# Fitting a nanobody to an archaeal ribonuclease H

The site on this ribonuclease H, from the DPANN group, posed a mixed chemical problem. A binder had to cover a largely hydrophobic helical face, rich in flexible methionines, while accommodating an arginine and a serine on a neighboring strand. All structures and outcomes here are model predictions, untested by experiment.

Target sequence: MMKKNVLEIATDGACSGNPGQMGLGVVISENGRVVRRISKPAGFGTNNRAEYLAIILALKEALKLGADSVKITSDSQLVIMQITGKYRIKSDELRKLKEEADSLAKKFREVKFRWVGREENFMADALAKAASMML

Starting nanobody: QVQLVESGGGLVQAGGSLRLSCAASGSNVSDYIWGWYRQAPGKQRELVAAIVSPDQILYADSVKGRFTLSRDNAKNTVYLQMNSLKPEDTAVYYCNVVSKKEYWGQGTQVTVSS

Predicted starting complex, target first:
Amino acid sequence: MMKKNVLEIATDGACSGNPGQMGLGVVISENGRVVRRISKPAGFGTNNRAEYLAIILALKEALKLGADSVKITSDSQLVIMQITGKYRIKSDELRKLKEEADSLAKKFREVKFRWVGREENFMADALAKAASMML
Amino acid sequence: QVQLVESGGGLVQAGGSLRLSCAASGSNVSDYIWGWYRQAPGKQRELVAAIVSPDQILYADSVKGRFTLSRDNAKNTVYLQMNSLKPEDTAVYYCNVVSKKEYWGQGTQVTVSS
Repeated sequence: MMKKNVLEIATDGACSGNPGQMGLGVVISENGRVVRRISKPAGFGTNNRAEYLAIILALKEALKLGADSVKITSDSQLVIMQITGKYRIKSDELRKLKEEADSLAKKFREVKFRWVGREENFMADALAKAASMML
Repeated sequence: QVQLVESGGGLVQAGGSLRLSCAASGSNVSDYIWGWYRQAPGKQRELVAAIVSPDQILYADSVKGRFTLSRDNAKNTVYLQMNSLKPEDTAVYYCNVVSKKEYWGQGTQVTVSS
């Protein structure tokens, strides 16, 4: 019998200024072990755009890895509350990003989103910050 | 618990070189993200260079081509080779490692005179 492939993914978006150069950090773990780290520049934008793009990147990478289910964590309360439907989204840009995240999320059996404090997200934060300082 | 010890800072004339070292003790840190940051008086701490994965090293644009970050896993040590130093490189340089937790060294002063 095939076992389910569940990934735990920490995400963070960073910005040098707001707006400024964006960086994305993604840390993918399986069974408590880090299996992939991603540090990726994401162009010019805002903190909230960077946070959404990091979640979108995480979902795309989880699909490439063949994950059945994912748990996504972020230290952005705003983005987590918007994605889970608890906050309204007034920005057309962020609404389009949420729609992209939703479309990707439908490809999994289950996607859970969890908000965490910054002290529980240090590795993703470091990856995002490093990428935001690239040009 | 991880302890970081920086060394190699000092006073140097513009155009000179310095090599900073950061040695880690207390735990196995082979899987950690290593970085060098710097903070000049009155400025925010900024990233200088980082090893973000086994095959990816990132540099701030202001130091690309002048600074080289390397790692000696057998000694649990990273090195920052700083060439063609400029007065604007003057700062306290901090070593940092990150996993589930973040650790910082005490810093080493680099002063570049004109």

Numbering is sequential along each chain rather than by an antibody scheme. Swaps were always in the binder, and each variant was compared with its parent, the best design so far.

## 1. I33→R

I33, in CDR1, rested on the target's M123 and L127. A large predicted loss followed, and the variant was dropped. No reliable binding pose emerged, probably because a long, charged side chain suited this hydrophobic patch poorly.

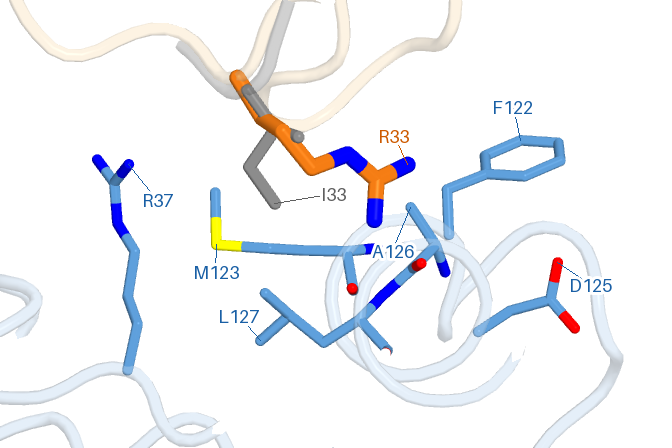
I33→R overlaid on the parent's pose near target R37, M123 and L127, with the old side chain gray, the new one orange and target residues blue. Only one of the repeated predictions is pictured each time, with dashes for its possible hydrogen bonds; the description keeps to bonds found in a majority of the models.

## 2. Y59→T and K101→F

Y59 in CDR2 had no consistent target contact, and K101 in CDR3 only grazed the target's F122. The pair was computed to be favorable and became the parent. T59 brushed target M134, while F101 still only skimmed F122. Such faint contacts did not explain the gain or identify the responsible swap.

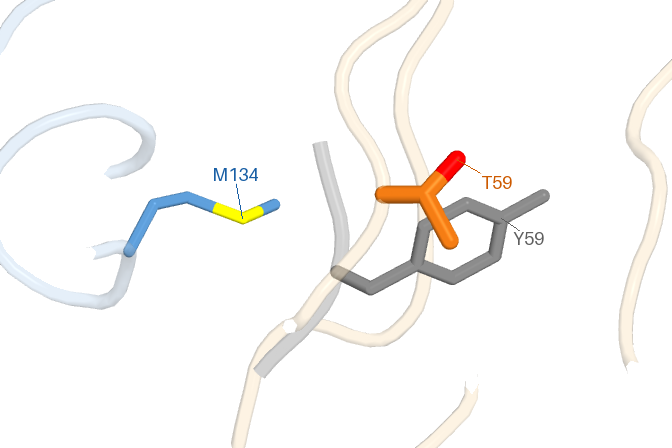
Y59→T beside target M134.

## 3. D31→E

D31 in CDR1 hydrogen-bonded through its backbone to the target's R37. The swap was predicted to be neutral and was not kept. E31 retained the bond, which apparently did not depend on side-chain length.

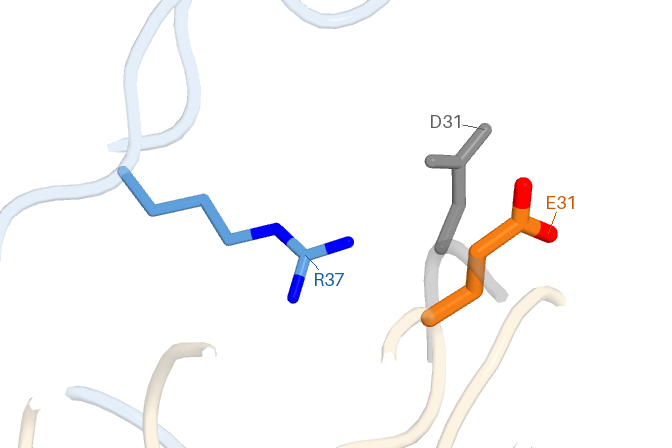
D31→E beside target R37.

## 4. E102→M

E102 in CDR3 lay against the target's F122. Predicted affinity decreased, so the parent stayed. M102 made no lasting contact, although the binder's framework R45 reached target M133. Methionine seemed unable to hold glutamate's place against the ring, despite being more hydrophobic.

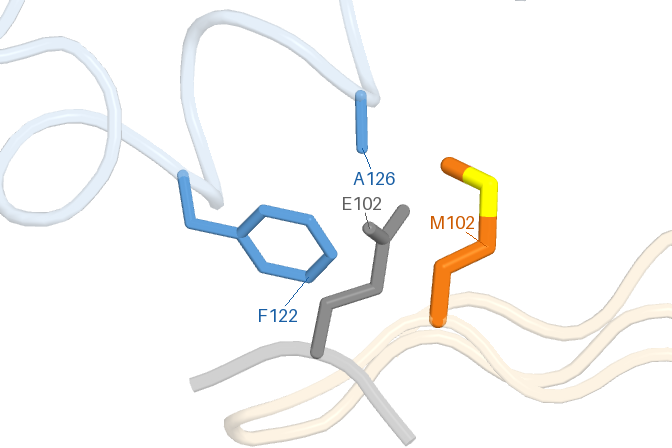
E102→M near target F122 and A126.

## 5. L58→A

L58 in CDR2 packed against the target's A130 and M134. This variant came out far ahead in the prediction and became the parent. A58 contacted A130 and M133, and the binder's L47 moved from target A130 to K129. Binder I33 lost target M123, and D61 lost L135. Leucine had probably acted as a wedge, and removing its bulk let the helix settle differently against the nanobody.

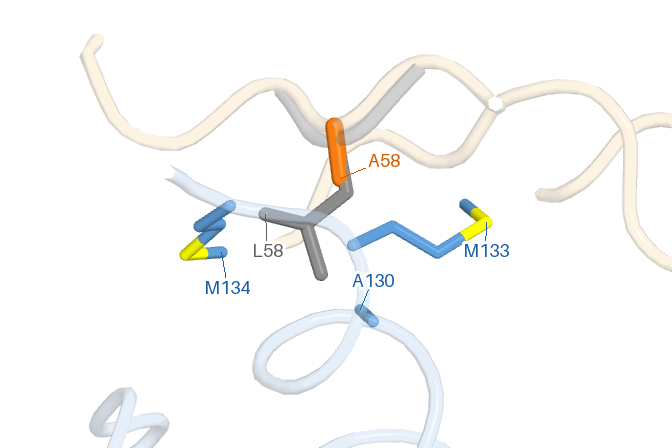
L58→A near target A130, M133 and M134, with the old binder overlaid on the new pose.

## 6. A50→L and T59→Q

These CDR2 residues lightly touched the target, A50 at A130 and T59 at M133. Together the swaps were predicted to be deleterious and were discarded. L50 packed against K129 and A130, while Q59 remained peripheral. Binder V52 lost target S39, and V98 lost A126. Leucine may have crowded the helix, but neither swap was tried alone.

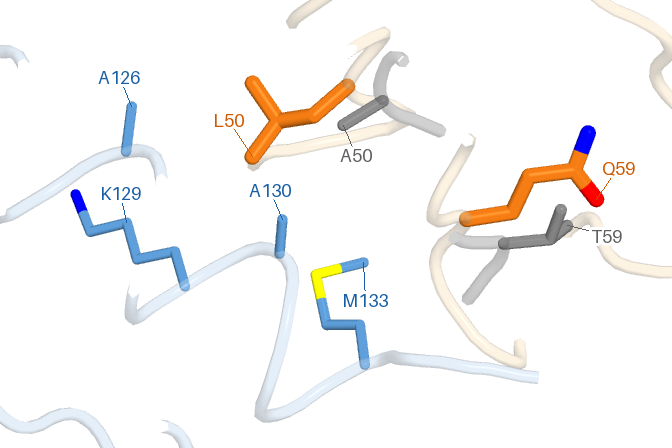
A50→L and T59→Q near target K129, A130 and M133.

## 7. V98→I

V98 in CDR3 sat against the target's F122 and A126. The swap was computed to be unfavorable, leaving the parent in place. I98 kept F122 but exchanged A126 for M123, suggesting that even one extra carbon disturbed the fit.

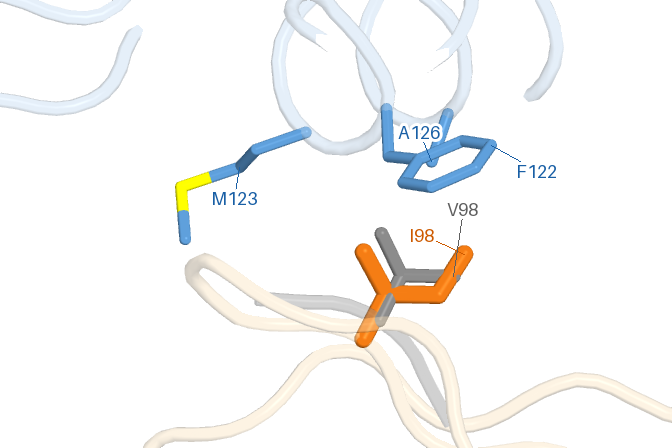
V98→I among target F122, M123 and A126.

## 8. Q56→H and S99→M

Q56 in CDR2 hydrogen-bonded to the backbone of target S39 and leaned on M134, while S99 in CDR3 skimmed F122 and M123. The variant fell behind in the prediction and was set aside. H56 kept M134 but lost the hydrogen bond, and M99 packed against M123. Binder V52 also lost target S39, and A58 lost M133. The rigid histidine may have lacked glutamine's reach, though M99 could have shared the blame.

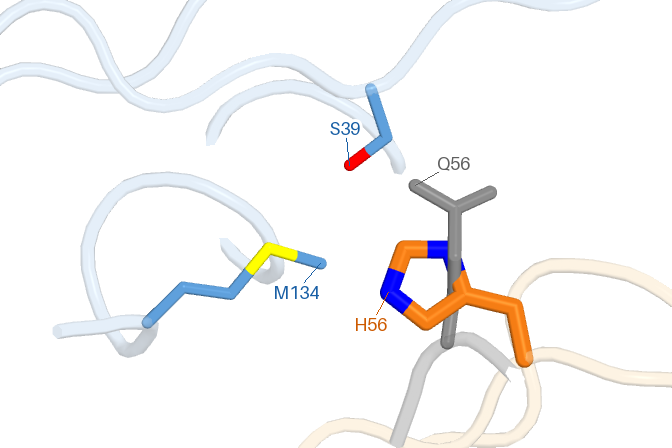
Q56→H beside target S39 and M134.

## 9. D31→G

The parent's D31 still made its backbone hydrogen bond to target R37. Predicted affinity was essentially unchanged, and aspartate stayed. Glycine kept the bond, implying that the acidic side chain contributed little.

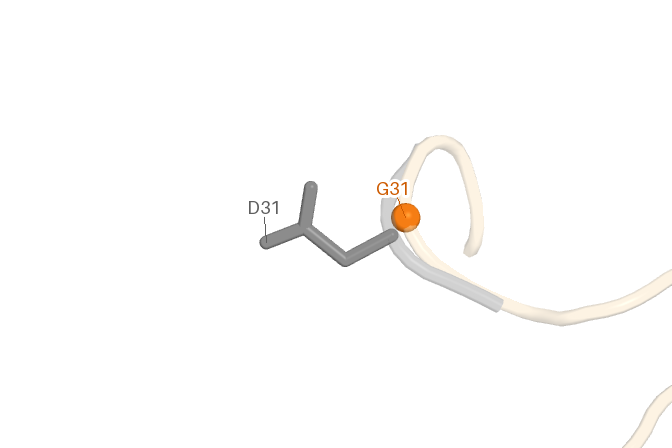
D31→G, with no target residue close enough to be drawn.

## 10. E102→Q

This swap removed the charge from E102, which lay against target F122. It was predicted to be neutral and was not adopted here. Q102 preserved the contact that methionine had lost, so glutamate's shape or polar tip seemed to matter more than its charge.

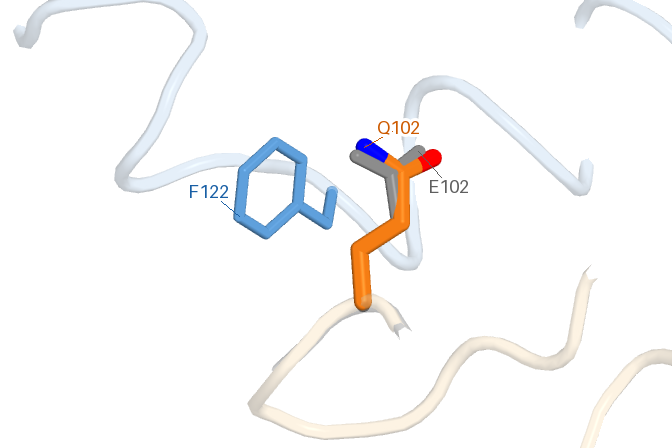
E102→Q beside target F122.

## 11. D31→N and A58→L

D31 supplied the backbone bond to target R37, and A58 nestled against A130 and M133. Predicted affinity dropped sharply, and both swaps were rejected. N31 kept the bond. L58 returned to A130 and M134, binder L47 shifted from target K129 back to A130, and I33 regained M123. Because position 31 had tolerated other swaps, and variant 5 was largely reversed, leucine was the likely cause.

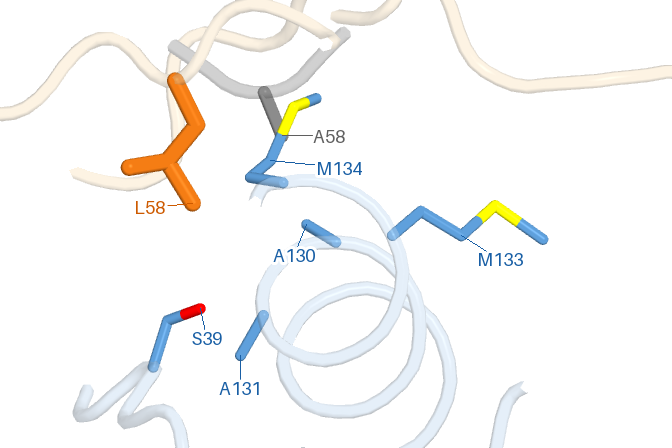
A58→L near target A130, M133 and M134.

## 12. T59→L and V98→Y

T59 grazed the target's M133, while V98 packed against F122 and A126. The combination was computed to be strongly unfavorable and was abandoned. The model could not place this binder with confidence. Tyrosine was the likelier culprit, since even isoleucine had fared poorly at 98, but its effect was not isolated.

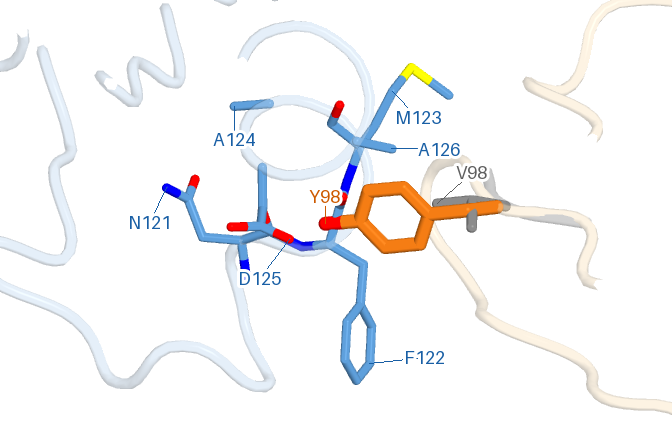
V98→Y overlaid on the parent's pose near target F122, M123 and A126.

## 13. Y32→E and E102→Q

Y32 in CDR1 made only glancing contact with target R37, and E102 rested on F122. The pair was predicted to be beneficial and became the parent. E32 formed a salt bridge with R37, and Q102 kept F122. Binder I33 gained target R37, while I33 and V98 lost A126 and V52 lost S39. E102→Q alone had been neutral in the same parent, so the gain probably came from the new charge pair.

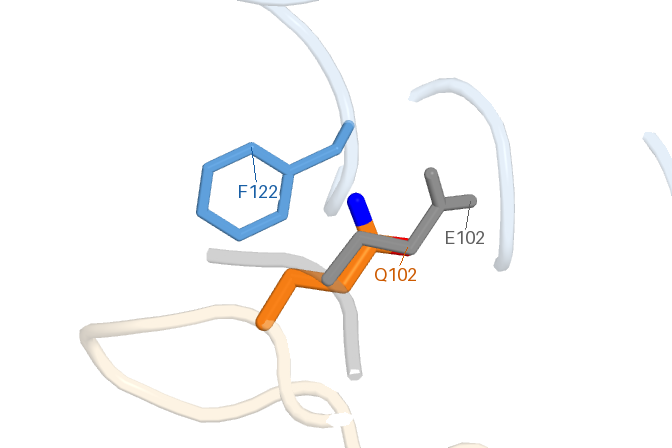
E102→Q beside target F122.

## 14. A58→V and F101→L

A58 now contacted the target's A130, M133 and M134, while F101 brushed F122. The result was a large predicted loss, and the parent stood. V58 lost M133, L101 remained marginal, and binder I33 and V98 regained target A126. Crowding at 58 would fit the leucine results, although removing the ring at 101 may also have hurt.

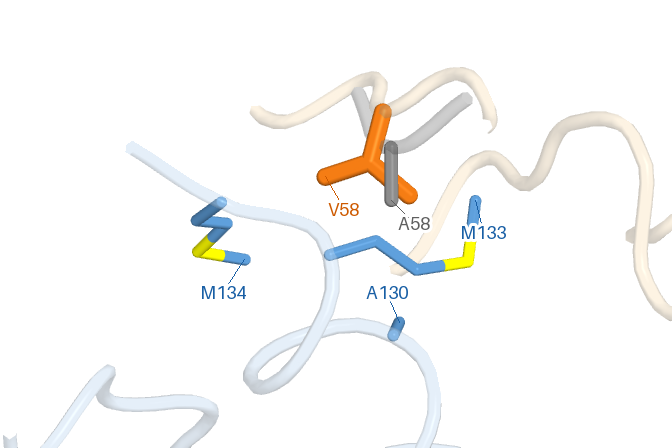
A58→V against target A130, M133 and M134.

## 15. T59→Y

T59 lightly touched the target's M133. Restoring tyrosine made no appreciable difference to the prediction, so threonine was retained. Y59 touched M133 just as lightly. This pointed to K101→F as the source of the gain in variant 2, though the surrounding sequence had since changed.

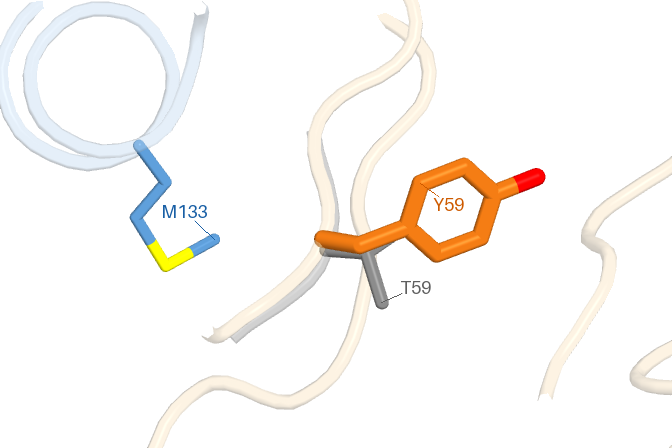
T59→Y beside target M133.

## The final design

Variant 13 was the best overall, carrying Y32→E, L58→A, Y59→T, K101→F and E102→Q. It came out far ahead of the start in the prediction, with a confidently modelled interface.

Final sequence: QVQLVESGGGLVQAGGSLRLSCAASGSNVSDEIWGWYRQAPGKQRELVAAIVSPDQIATADSVKGRFTLSRDNAKNTVYLQMNSLKPEDTAVYYCNVVSKFQYWGQGTQVTVSS

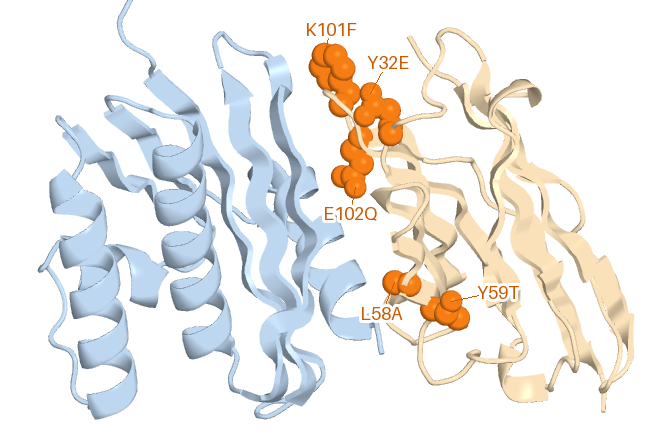
The final complex, with the target pale blue, the binder pale orange and side chains that differ from the start as orange spheres.

## What this target wants

Along the helix, the predictions favored snug hydrophobic packing. Binder I33 covered target M123 and L127, V52 met L127, and V98 fitted against F122 and M123. Alanine at 58, facing A130, M133 and M134, gave the largest predicted gain. The framework helped too: L47 contacted target K129 and M133, A60 rested on M133, and K64 hydrogen-bonded to its backbone.

At the strand, the predictions favored an acid at binder position 32 to pair with target R37, and probably glutamine at 56 to reach the S39 backbone. Near target F122, glutamate or glutamine suited position 102, and phenylalanine at 101 seemed useful for reasons the contacts left unclear. Position 31 worked through its backbone and tolerated glutamate or glycine, while 59 accepted threonine or tyrosine.

The predictions argued against arginine at 33, methionine at 102, and added bulk at 58, 98 and possibly 50, where larger side chains appeared to unsettle the packing around them.